User: The target is the small subunit of exodeoxyribonuclease 7 from Microbacteriaceae.

Target sequence: MASTPSTSRVSPGDAPTAGASTAGVSELSYEQARDELIRVVNDLEQGSSTLEQSLALWERGEALARRCEEWLIGAKARLDAARSASLSAANPGA

Starting nanobody, numbered sequentially: QVQLVESGGGSVQAGGSLRLSCAASGQTSNIRMMGWFRQAPGKEREGVAALRIKKGKTYYADSVKGRFTVSLDNAKNTVYLQMNSLKPEDTALYYCAALALVPLSNGLYAFKTYWGQGTQVTVSA

Folding the sequences together gives this model.
């Protein structure tokens, strides 16, 4: 496979095999992902010149939104765990 | 919540034509873009054509430009893909997808992608 045809590989999913459109998203803080998501939405709304550019923005936007949701779910889980630990400490059974 | 239903797939000889339909139902007001994707056995899914709902702007992969036409029936929330001059290389499972921007309480949008189940297109030499 010396070179790939200029085909778009837009596939919102777990495995960003092409890598470029979702590169680094898993490393972003909530605020970083939020700020980039705002830019991606603006870029998508202004219209891209090619199908590939449009679909890359689509794929990256979905990855960023999922990253923001991961942060929110994780924060909720930490709050729930802290609340459970506090209740156990306040009511020690033995 | 959006459901997408594709139809119109089938078998044709090279040089033939098919028209695919994708009907969107449910909470369709936030859909901003709809597109057609395809996946041949053993290959990655690739974008074929897309349409922005509001402005009607269309986009095509180079491999189908001039042969395929995407269009929208606004009243029915249905997107069509007219496929002309079909080649064996166009053989694939064709999926419809919709991109919705769903507003969140914090002023941001969630990107939500909805997928149809696919319709088979087979082009014999």
């Amino acid at each position: 496979m010396a070179s790939t045809p200029s085909t778009s590989r837009v596939s919102p999913g777990d495995a960003p095999t092409a890598g470029a459109s979702t590169a680094g998203v898993s490393e972003l803080s909530y605020e970083q992902a939020r700020d980039e998501l705002i830019r991606v939405v603006n870029d998508l709304e202004q219209g891209s010149s090619t199908l590939e550019q449009s679909l890359a923005l689509w794929e990256r936007g979905e990855a960023l939104a999922r990253r923001c949701e991961e942060w929110l779910i994780g924060a909720k889980a930490r709050l729930d765990a802290a609340r459970s630990a506090s209740l156990s400490a306040a009511n020690p059974g033995a | 919540q959006v459901q997408l239903v594709e139809s119109g797939g089938g078998s044709v000889q090279a040089g033939g034509s098919l028209r695919l339909s994708c009907a969107a139902s449910g909470q369709t007001s936030n859909i901003r873009m709809m597109g057609w994707f395809r996946q041949a056995p053993g290959k990655e899914r690739e974008g074929v054509a897309a349409l922005r709902i509001k402005k009607g702007k269309t986009y095509y992969a180079d491999s189908v430009k001039g042969r395929f036409t995407v269009s929208l029936d606004n009243a029915k929330n249905t997107v069509y893909l007219q496929m002309n001059s079909l080649k064996p290389e166009d053989t694939a499972l064709y999926y419809c997808a919709a991109l919705a921007l769903v507003p969140l309480s914090n002023g941001l949008y969630a990107f939500k992608t909805y997928w149809g189940q696919g319709t088979q297109v087979t082009v014999s030499a």

All structures and outcomes here are computed predictions, with no experiment to confirm them.

What do Leu101Pro, Tyr109Arg and Phe111Ile do in the nanobody's CDR3?

Advisor: The variant ranks lower than its parent, the starting design. There, Phe111 lies against the target's Leu37, Val41, Leu44, Gly61 and Glu62, and Tyr109 against Val41. Shrinking one ring and swapping the other for a charge may suit this largely nonpolar surface poorly, but the variant cannot be placed reliably.

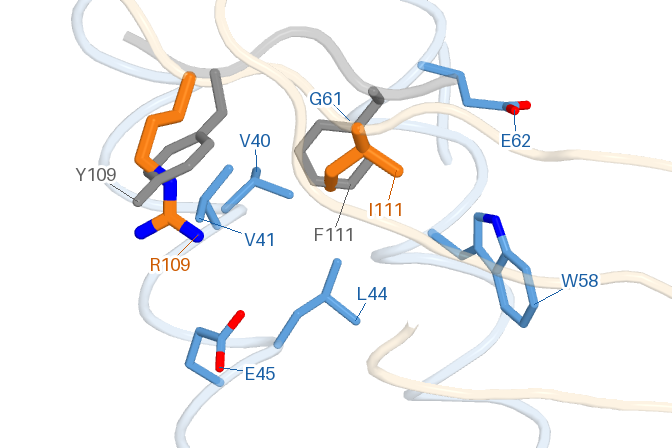
Phe111Ile and Tyr109Arg near target Val41, Leu44 and Trp58, with old side chains gray, new ones orange and target residues blue. Throughout, dashed lines are the polar contacts of just the one model drawn; only those that persist from model to model count as bonds in the text.

User: What about Tyr59Ile in CDR2, with Leu99Met and Phe111Asn in CDR3?

Advisor: The modelled interface deteriorates. Ile59 still meets the target's Thr50 and Leu51, and Met99 adds Leu44 to its Trp58 contact. Asn111 hydrogen-bonds to the Trp58 backbone but gives up Leu37, Val41 and Leu44. Despite new contacts elsewhere, that lost cover may be costly, and binder Lys57 also loses its bond to target Ser48.

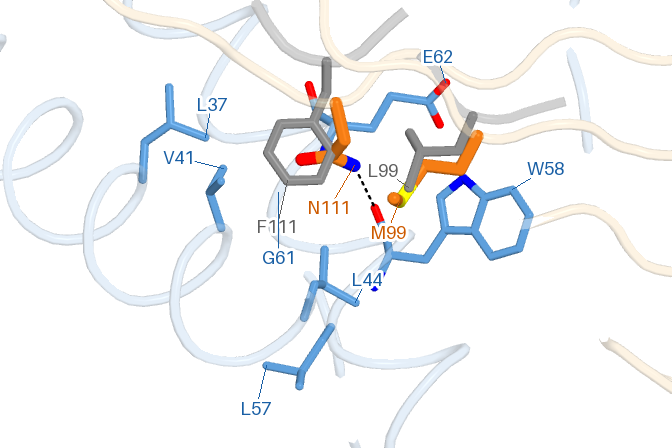
Phe111Asn and Leu99Met beside target Leu37, Leu44 and Trp58.

User: And Tyr59Trp, Leu99Gln and Phe111Tyr?

Advisor: This ranks worse. The variant's position is uncertain, so contacts cannot explain why, though it does add polar groups at 99, which rested on the target's Trp58, and at 111.

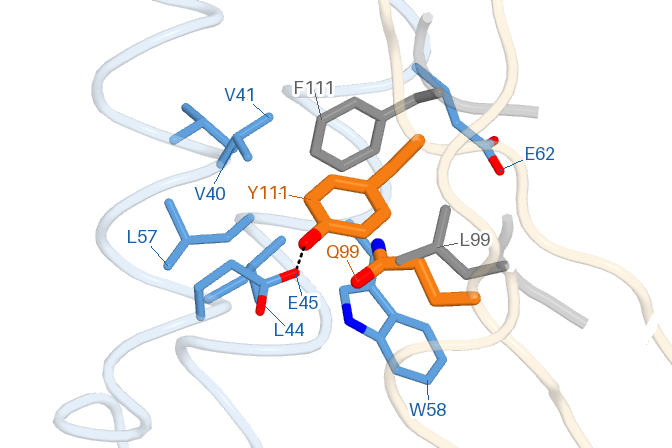
Phe111Tyr and Leu99Gln with target Leu44, Trp58 and Glu62.

User: How do Tyr59Ile, Leu99Ile and Phe111Met fare?

Advisor: The modelled interaction gets weaker, and no dependable arrangement emerges. All the new side chains are hydrophobic, which suggests that shape matters too.

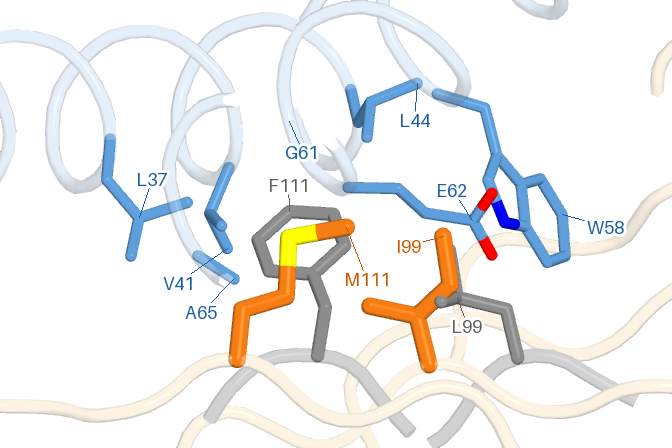
Phe111Met and Leu99Ile near target Leu37, Val41 and Trp58.

User: What happens with Tyr59Ile, Leu108Met and Thr113Leu?

Advisor: They rank below the parent. In CDR3, Leu108 sat against the target's Arg34, while Thr113 hydrogen-bonded to Trp58 and Glu62. A leucine side chain cannot make such bonds, a possible cause, though the new geometry is unresolved.

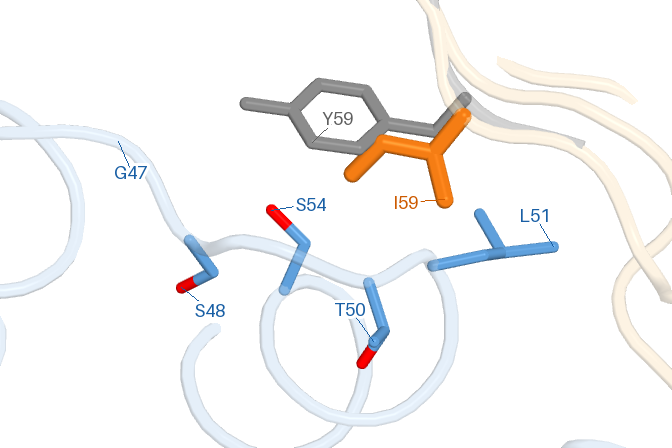
Tyr59Ile, with the variant laid onto the parent's pose, near target Ser48, Thr50 and Leu51.

User: What about Ala98Ile, Leu99Pro and Phe111Leu?

Advisor: The variant ranks worse, with no trustworthy placement. Ala98 only grazed the target's Trp58, while Leu99 rested on it. Proline restricts the backbone and might distort this stretch of CDR3.

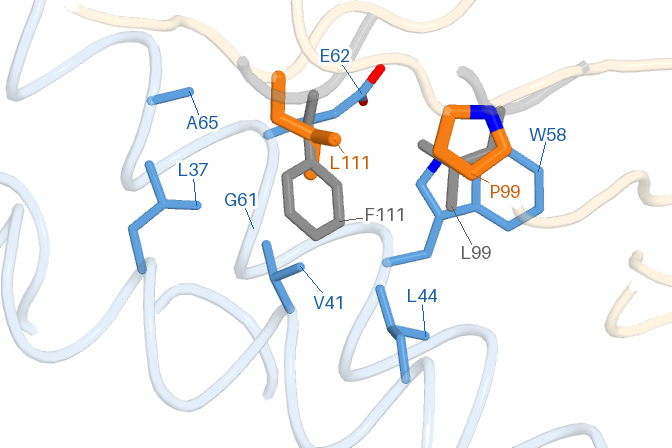
Phe111Leu and Leu99Pro beside target Val41, Leu44 and Trp58.

User: And Arg32Lys in CDR1, with Leu99Val and Tyr109Ala?

Advisor: The modelled interface deteriorates. Arg32 formed a salt bridge with the target's Glu45, and lysine keeps the charge. Valine and alanine offer less surface to target Trp58 and Val41, but the prediction is too uncertain to show which contacts survive.

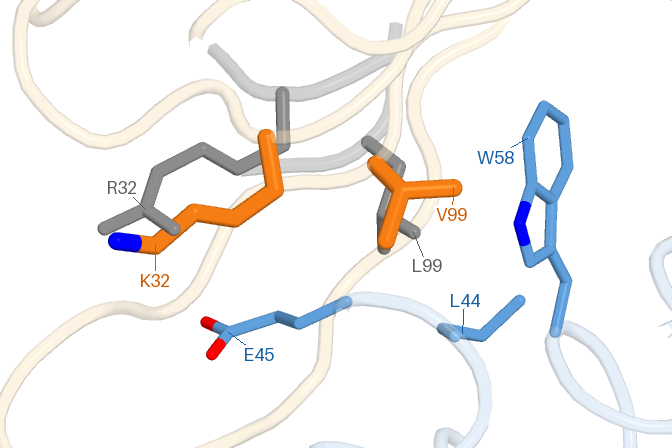
Leu99Val and Arg32Lys with target Leu44, Glu45 and Trp58.

User: How about Leu99Pro, Asn106Gly and Phe111Leu?

Advisor: This ranks lower, again without a settled structure. Asn106, in CDR3, only brushed the target's Tyr30. Pro99 and Leu111 have so far appeared only together, so their effects cannot be separated.

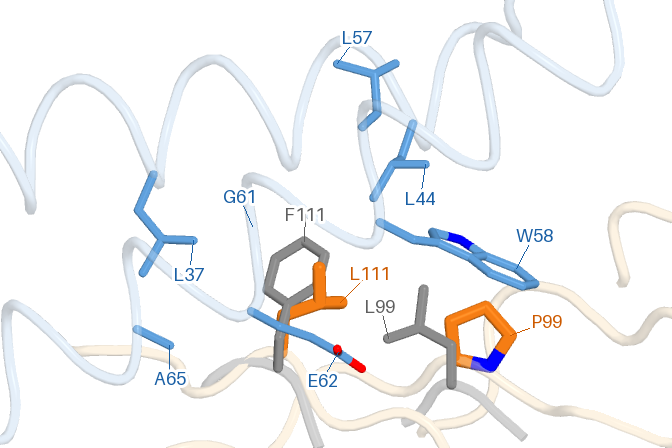
Phe111Leu and Leu99Pro near target Leu37, Leu44 and Trp58.

User: What do Arg52Asn and Ile53Val in CDR2 do alongside Tyr109Phe?

Advisor: The modelled interface improves, and this variant becomes the parent. Arg52 hardly reached the target's Leu44 and Glu45, whereas the shorter Asn52 hydrogen-bonds to the Leu44 backbone. Position 53 has no stable contact before or after, and Phe109 trades tyrosine's hold on Val41 for light contact with Leu37 and Ala65. The new bond plausibly helps, though the substitutions share the credit.

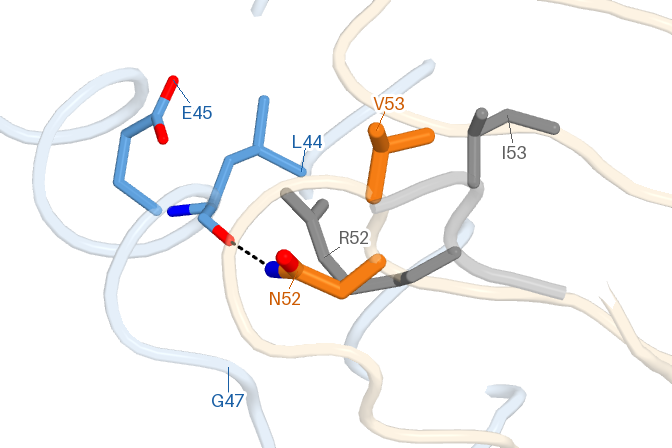
Arg52Asn and Ile53Val beside target Leu44, Glu45 and Gly47.

User: From that parent, what about Leu99Thr, Phe111Arg and Thr113Val?

Advisor: The variant ranks far worse and has no reliable placement. Valine lacks the hydroxyl that Thr113 offered the target's Trp58 and Glu62, while Thr99 and Arg111 bring polarity and charge to sites of nonpolar packing. These effects may add up.

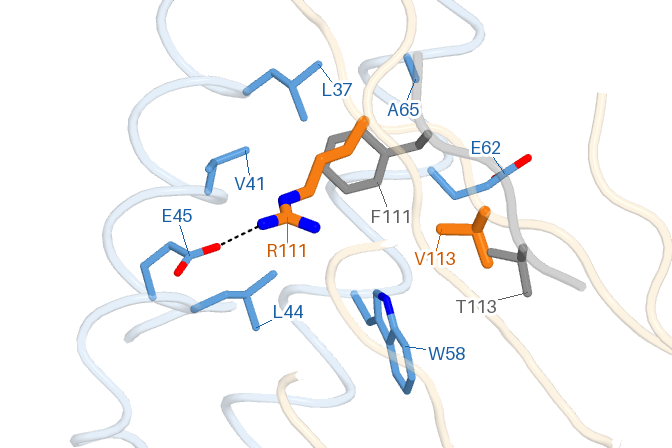
Phe111Arg and Thr113Val with target Val41, Trp58 and Glu62.

User: And Leu99Tyr, Asn106Gly and Phe111Leu?

Advisor: The modelled interaction gets weaker. Tyr99 reaches the target's Leu55 as well as Trp58, but the nanobody shifts, and its Met33, Ala97 and Thr113 stop packing against Trp58. Leu111 lacks phenylalanine's contacts with target Leu37, Val41 and Leu44, and Gly106 has no lasting partner. The bulkier residue at 99 may displace its neighbors.

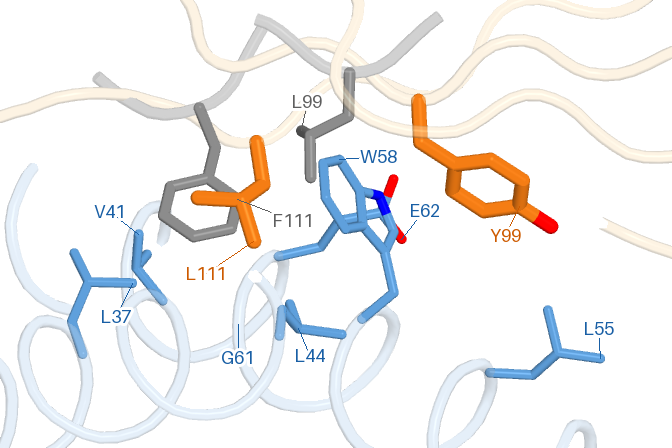
Phe111Leu and Leu99Tyr near target Leu55, Trp58 and Glu62.

User: What comes of Leu99Ala, Leu101Ile and Phe109Gly?

Advisor: The ranking is about level, and the parent stays. Ala99 still meets the target's Trp58, and Ile101 rests on Val41 as Leu101 does in this parent. Phe109 made only glancing contact, which may be why its ring is dispensable here.

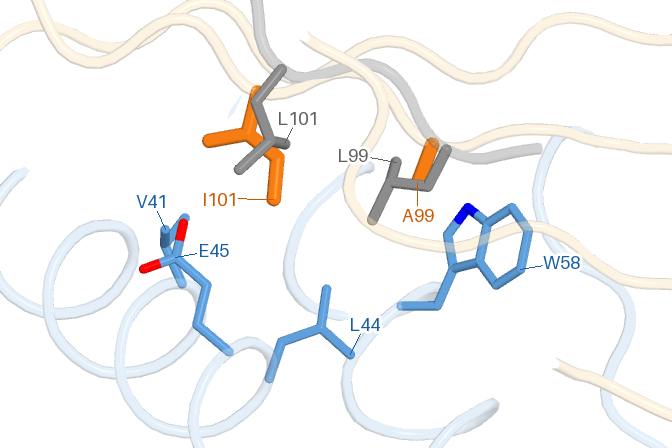
Leu99Ala and Leu101Ile beside target Val41 and Trp58.

User: How do Tyr59Asn, Leu99Gln and Phe111Arg compare?

Advisor: They rank worse than the parent. Asn59 keeps this parent's hydrogen bond to the target's Ser48 backbone and adds one to Ser54, while Gln99 bonds to the Trp58 backbone. However, Arg111 retains only Val41 from phenylalanine's broad footprint, and binder Leu101 lets go of Val41. The added bonds apparently cannot repay the lost packing.

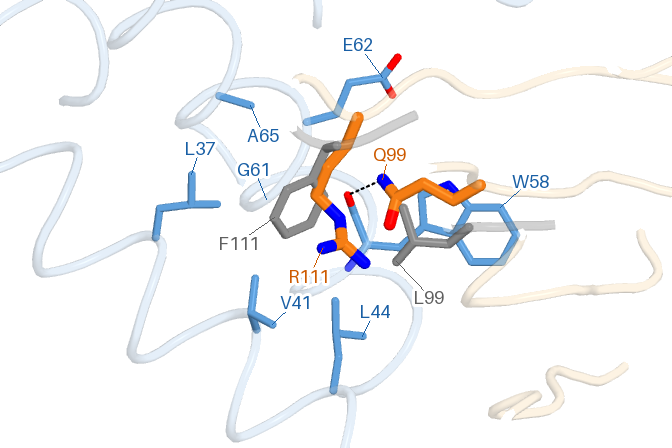
Phe111Arg and Leu99Gln with target Leu37, Val41 and Trp58.

User: What about Ala97Leu, Leu99Trp and Thr113Tyr, all in CDR3?

Advisor: The modelled interface deteriorates. The nanobody moves, with Leu97 leaving the target's Trp58 for Pro16 and Phe111 losing target Leu44. Trp99 covers target Leu55 and Trp58, and Tyr113 adds contacts from Gly13 to Pro16. Larger side chains may crowd Trp58, and contacts with the target's probably flexible N-terminal stretch may be worth little.

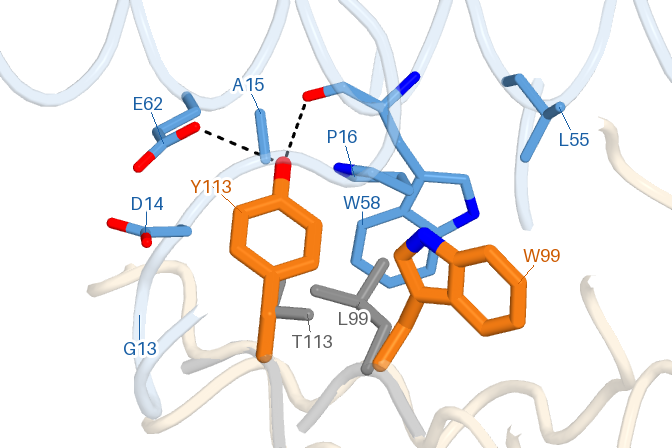
Thr113Tyr and Leu99Trp, with the parent laid onto the new pose, near target Gly13, Pro16 and Trp58.

User: And Lys55Asn in CDR2, with Ala110Thr and Phe111Leu in CDR3?

Advisor: This ranks higher and becomes the parent. Asn55, like the lysine, only skims the target around Glu45 and Gln46, and Thr110 gains a faint contact with Ala65. Leu111 covers less than phenylalanine but holds target Leu37, Val41 and Gly61, while binder Phe109 now settles against Leu37, Ile38 and Val41. The contacts offer no clear single cause. Earlier Leu111 variants also changed Leu99, so leucine's value may depend on its neighbors.

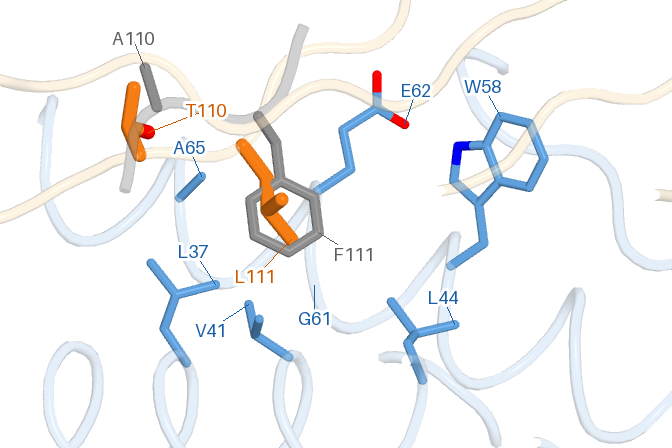
Phe111Leu and Ala110Thr beside target Leu37, Val41 and Ala65.

User: Building on that, what do Arg32Tyr, Tyr59Arg and Leu111Gln do?

Advisor: The modelled interaction gets much weaker. Tyr32 lies against the target's Leu44 and Glu45 but cannot form the salt bridge. Arg59 lacks tyrosine's bond to the target's Ser48 backbone, and binder Lys57 loses its own. Gln111 bonds to the target's Trp58 backbone but drops Val41. Losses at several separate sites probably explain the large fall.

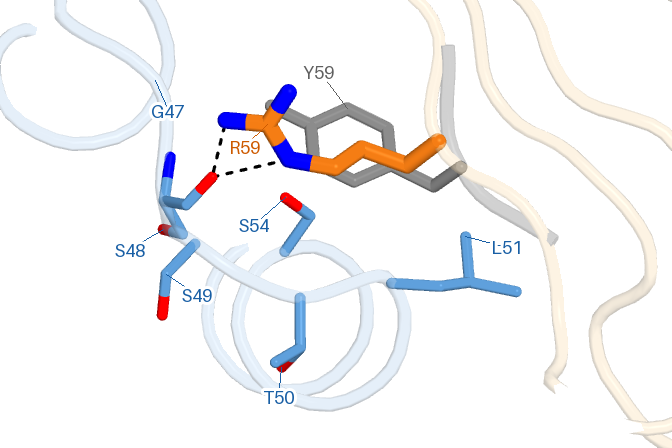
Tyr59Arg near target Ser48, Thr50 and Leu51.

User: What about Tyr59Asp, Phe109Ser and Leu111Asp?

Advisor: The variant ranks far lower, and its placement is unclear. Tyr59 covered the target from Ser48 to Leu51, while Phe109 and Leu111 shared Leu37 and Val41. Small polar replacements would remove much of that packing, and burying an aspartate is generally costly.

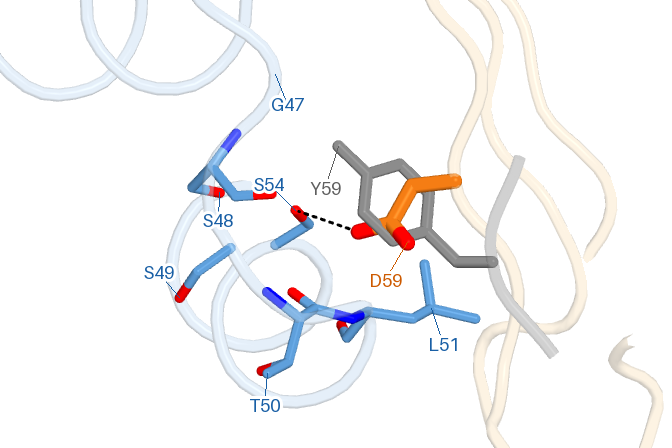
Tyr59Asp with target Ser48, Thr50 and Leu51.

User: And Met34Phe in CDR1, with Val102Ile and Ser105Gly in CDR3?

Advisor: The modelled interface improves, so these substitutions are kept. Phe34 only grazes the target's Trp58, as methionine did, and positions 102 and 105 have no persistent contact before or after. The visible gain is elsewhere, as binder Lys54 now packs against target Glu45 and forms a salt bridge with it. The substitutions may act indirectly, by adjusting the loops.

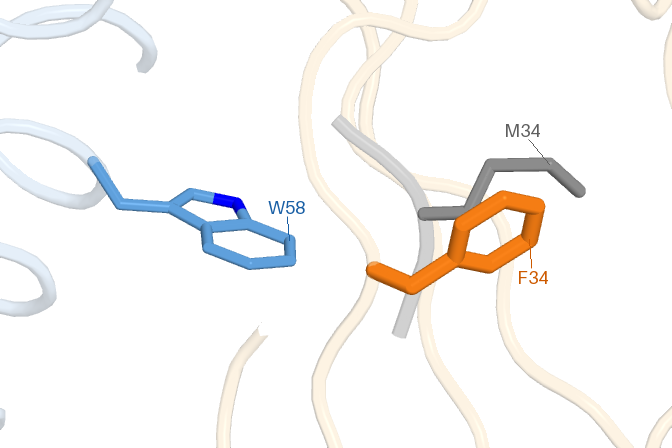
Met34Phe beside target Trp58.

User: Which design is best overall?

Advisor: That last variant, which carries Met34Phe, Arg52Asn, Ile53Val, Lys55Asn, Val102Ile, Ser105Gly, Tyr109Phe, Ala110Thr and Phe111Leu. It ranks far higher than the starting design, and its predicted interface is moderately confident.

Final sequence: QVQLVESGGGSVQAGGSLRLSCAASGQTSNIRMFGWFRQAPGKEREGVAALNVKNGKTYYADSVKGRFTVSLDNAKNTVYLQMNSLKPEDTALYYCAALALIPLGNGLFTLKTYWGQGTQVTVSA

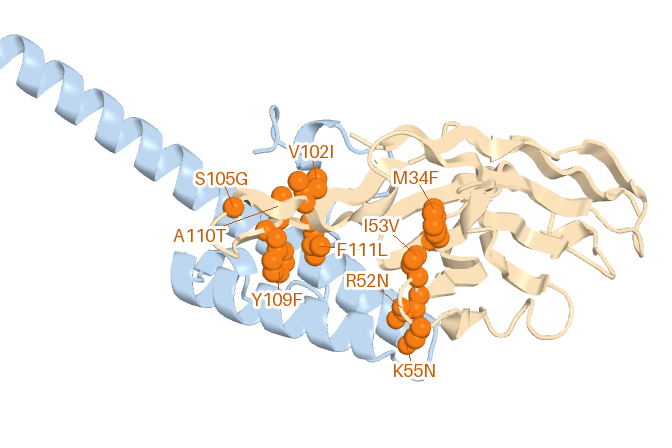
The whole final complex, with the target pale blue, the binder pale orange and side chains that differ from the start as orange spheres.

User: What does this target want from a binder?

Advisor: The predictions favor nonpolar cover of its helices with polar contacts around the edge, although no substitution appears alone to isolate its effect.

On the target's Leu37, Ile38 and Val41, they favor hydrophobic side chains, supplied by binder Leu101, Phe109 and Leu111, with phenylalanine also workable at 111. Around target Trp58, they favor modest nonpolar residues, namely Met33, Ala97 and leucine or alanine at 99, plus Thr113 to hydrogen-bond with Trp58 and Glu62.

At the edge, positive Arg32 and Lys54 pair with the target's Glu45, and Asn52 bonds to its Leu44 backbone. Binder Lys57 and Tyr59 bond to the target's Ser48 backbone, with the tyrosine ring covering the loop and Leu51.

The predictions argue against polar or charged residues at 111, proline or large rings at 99, and replacing Arg32, Tyr59 or Thr113. Extra hydrogen bonds do not appear to compensate for giving up nonpolar packing.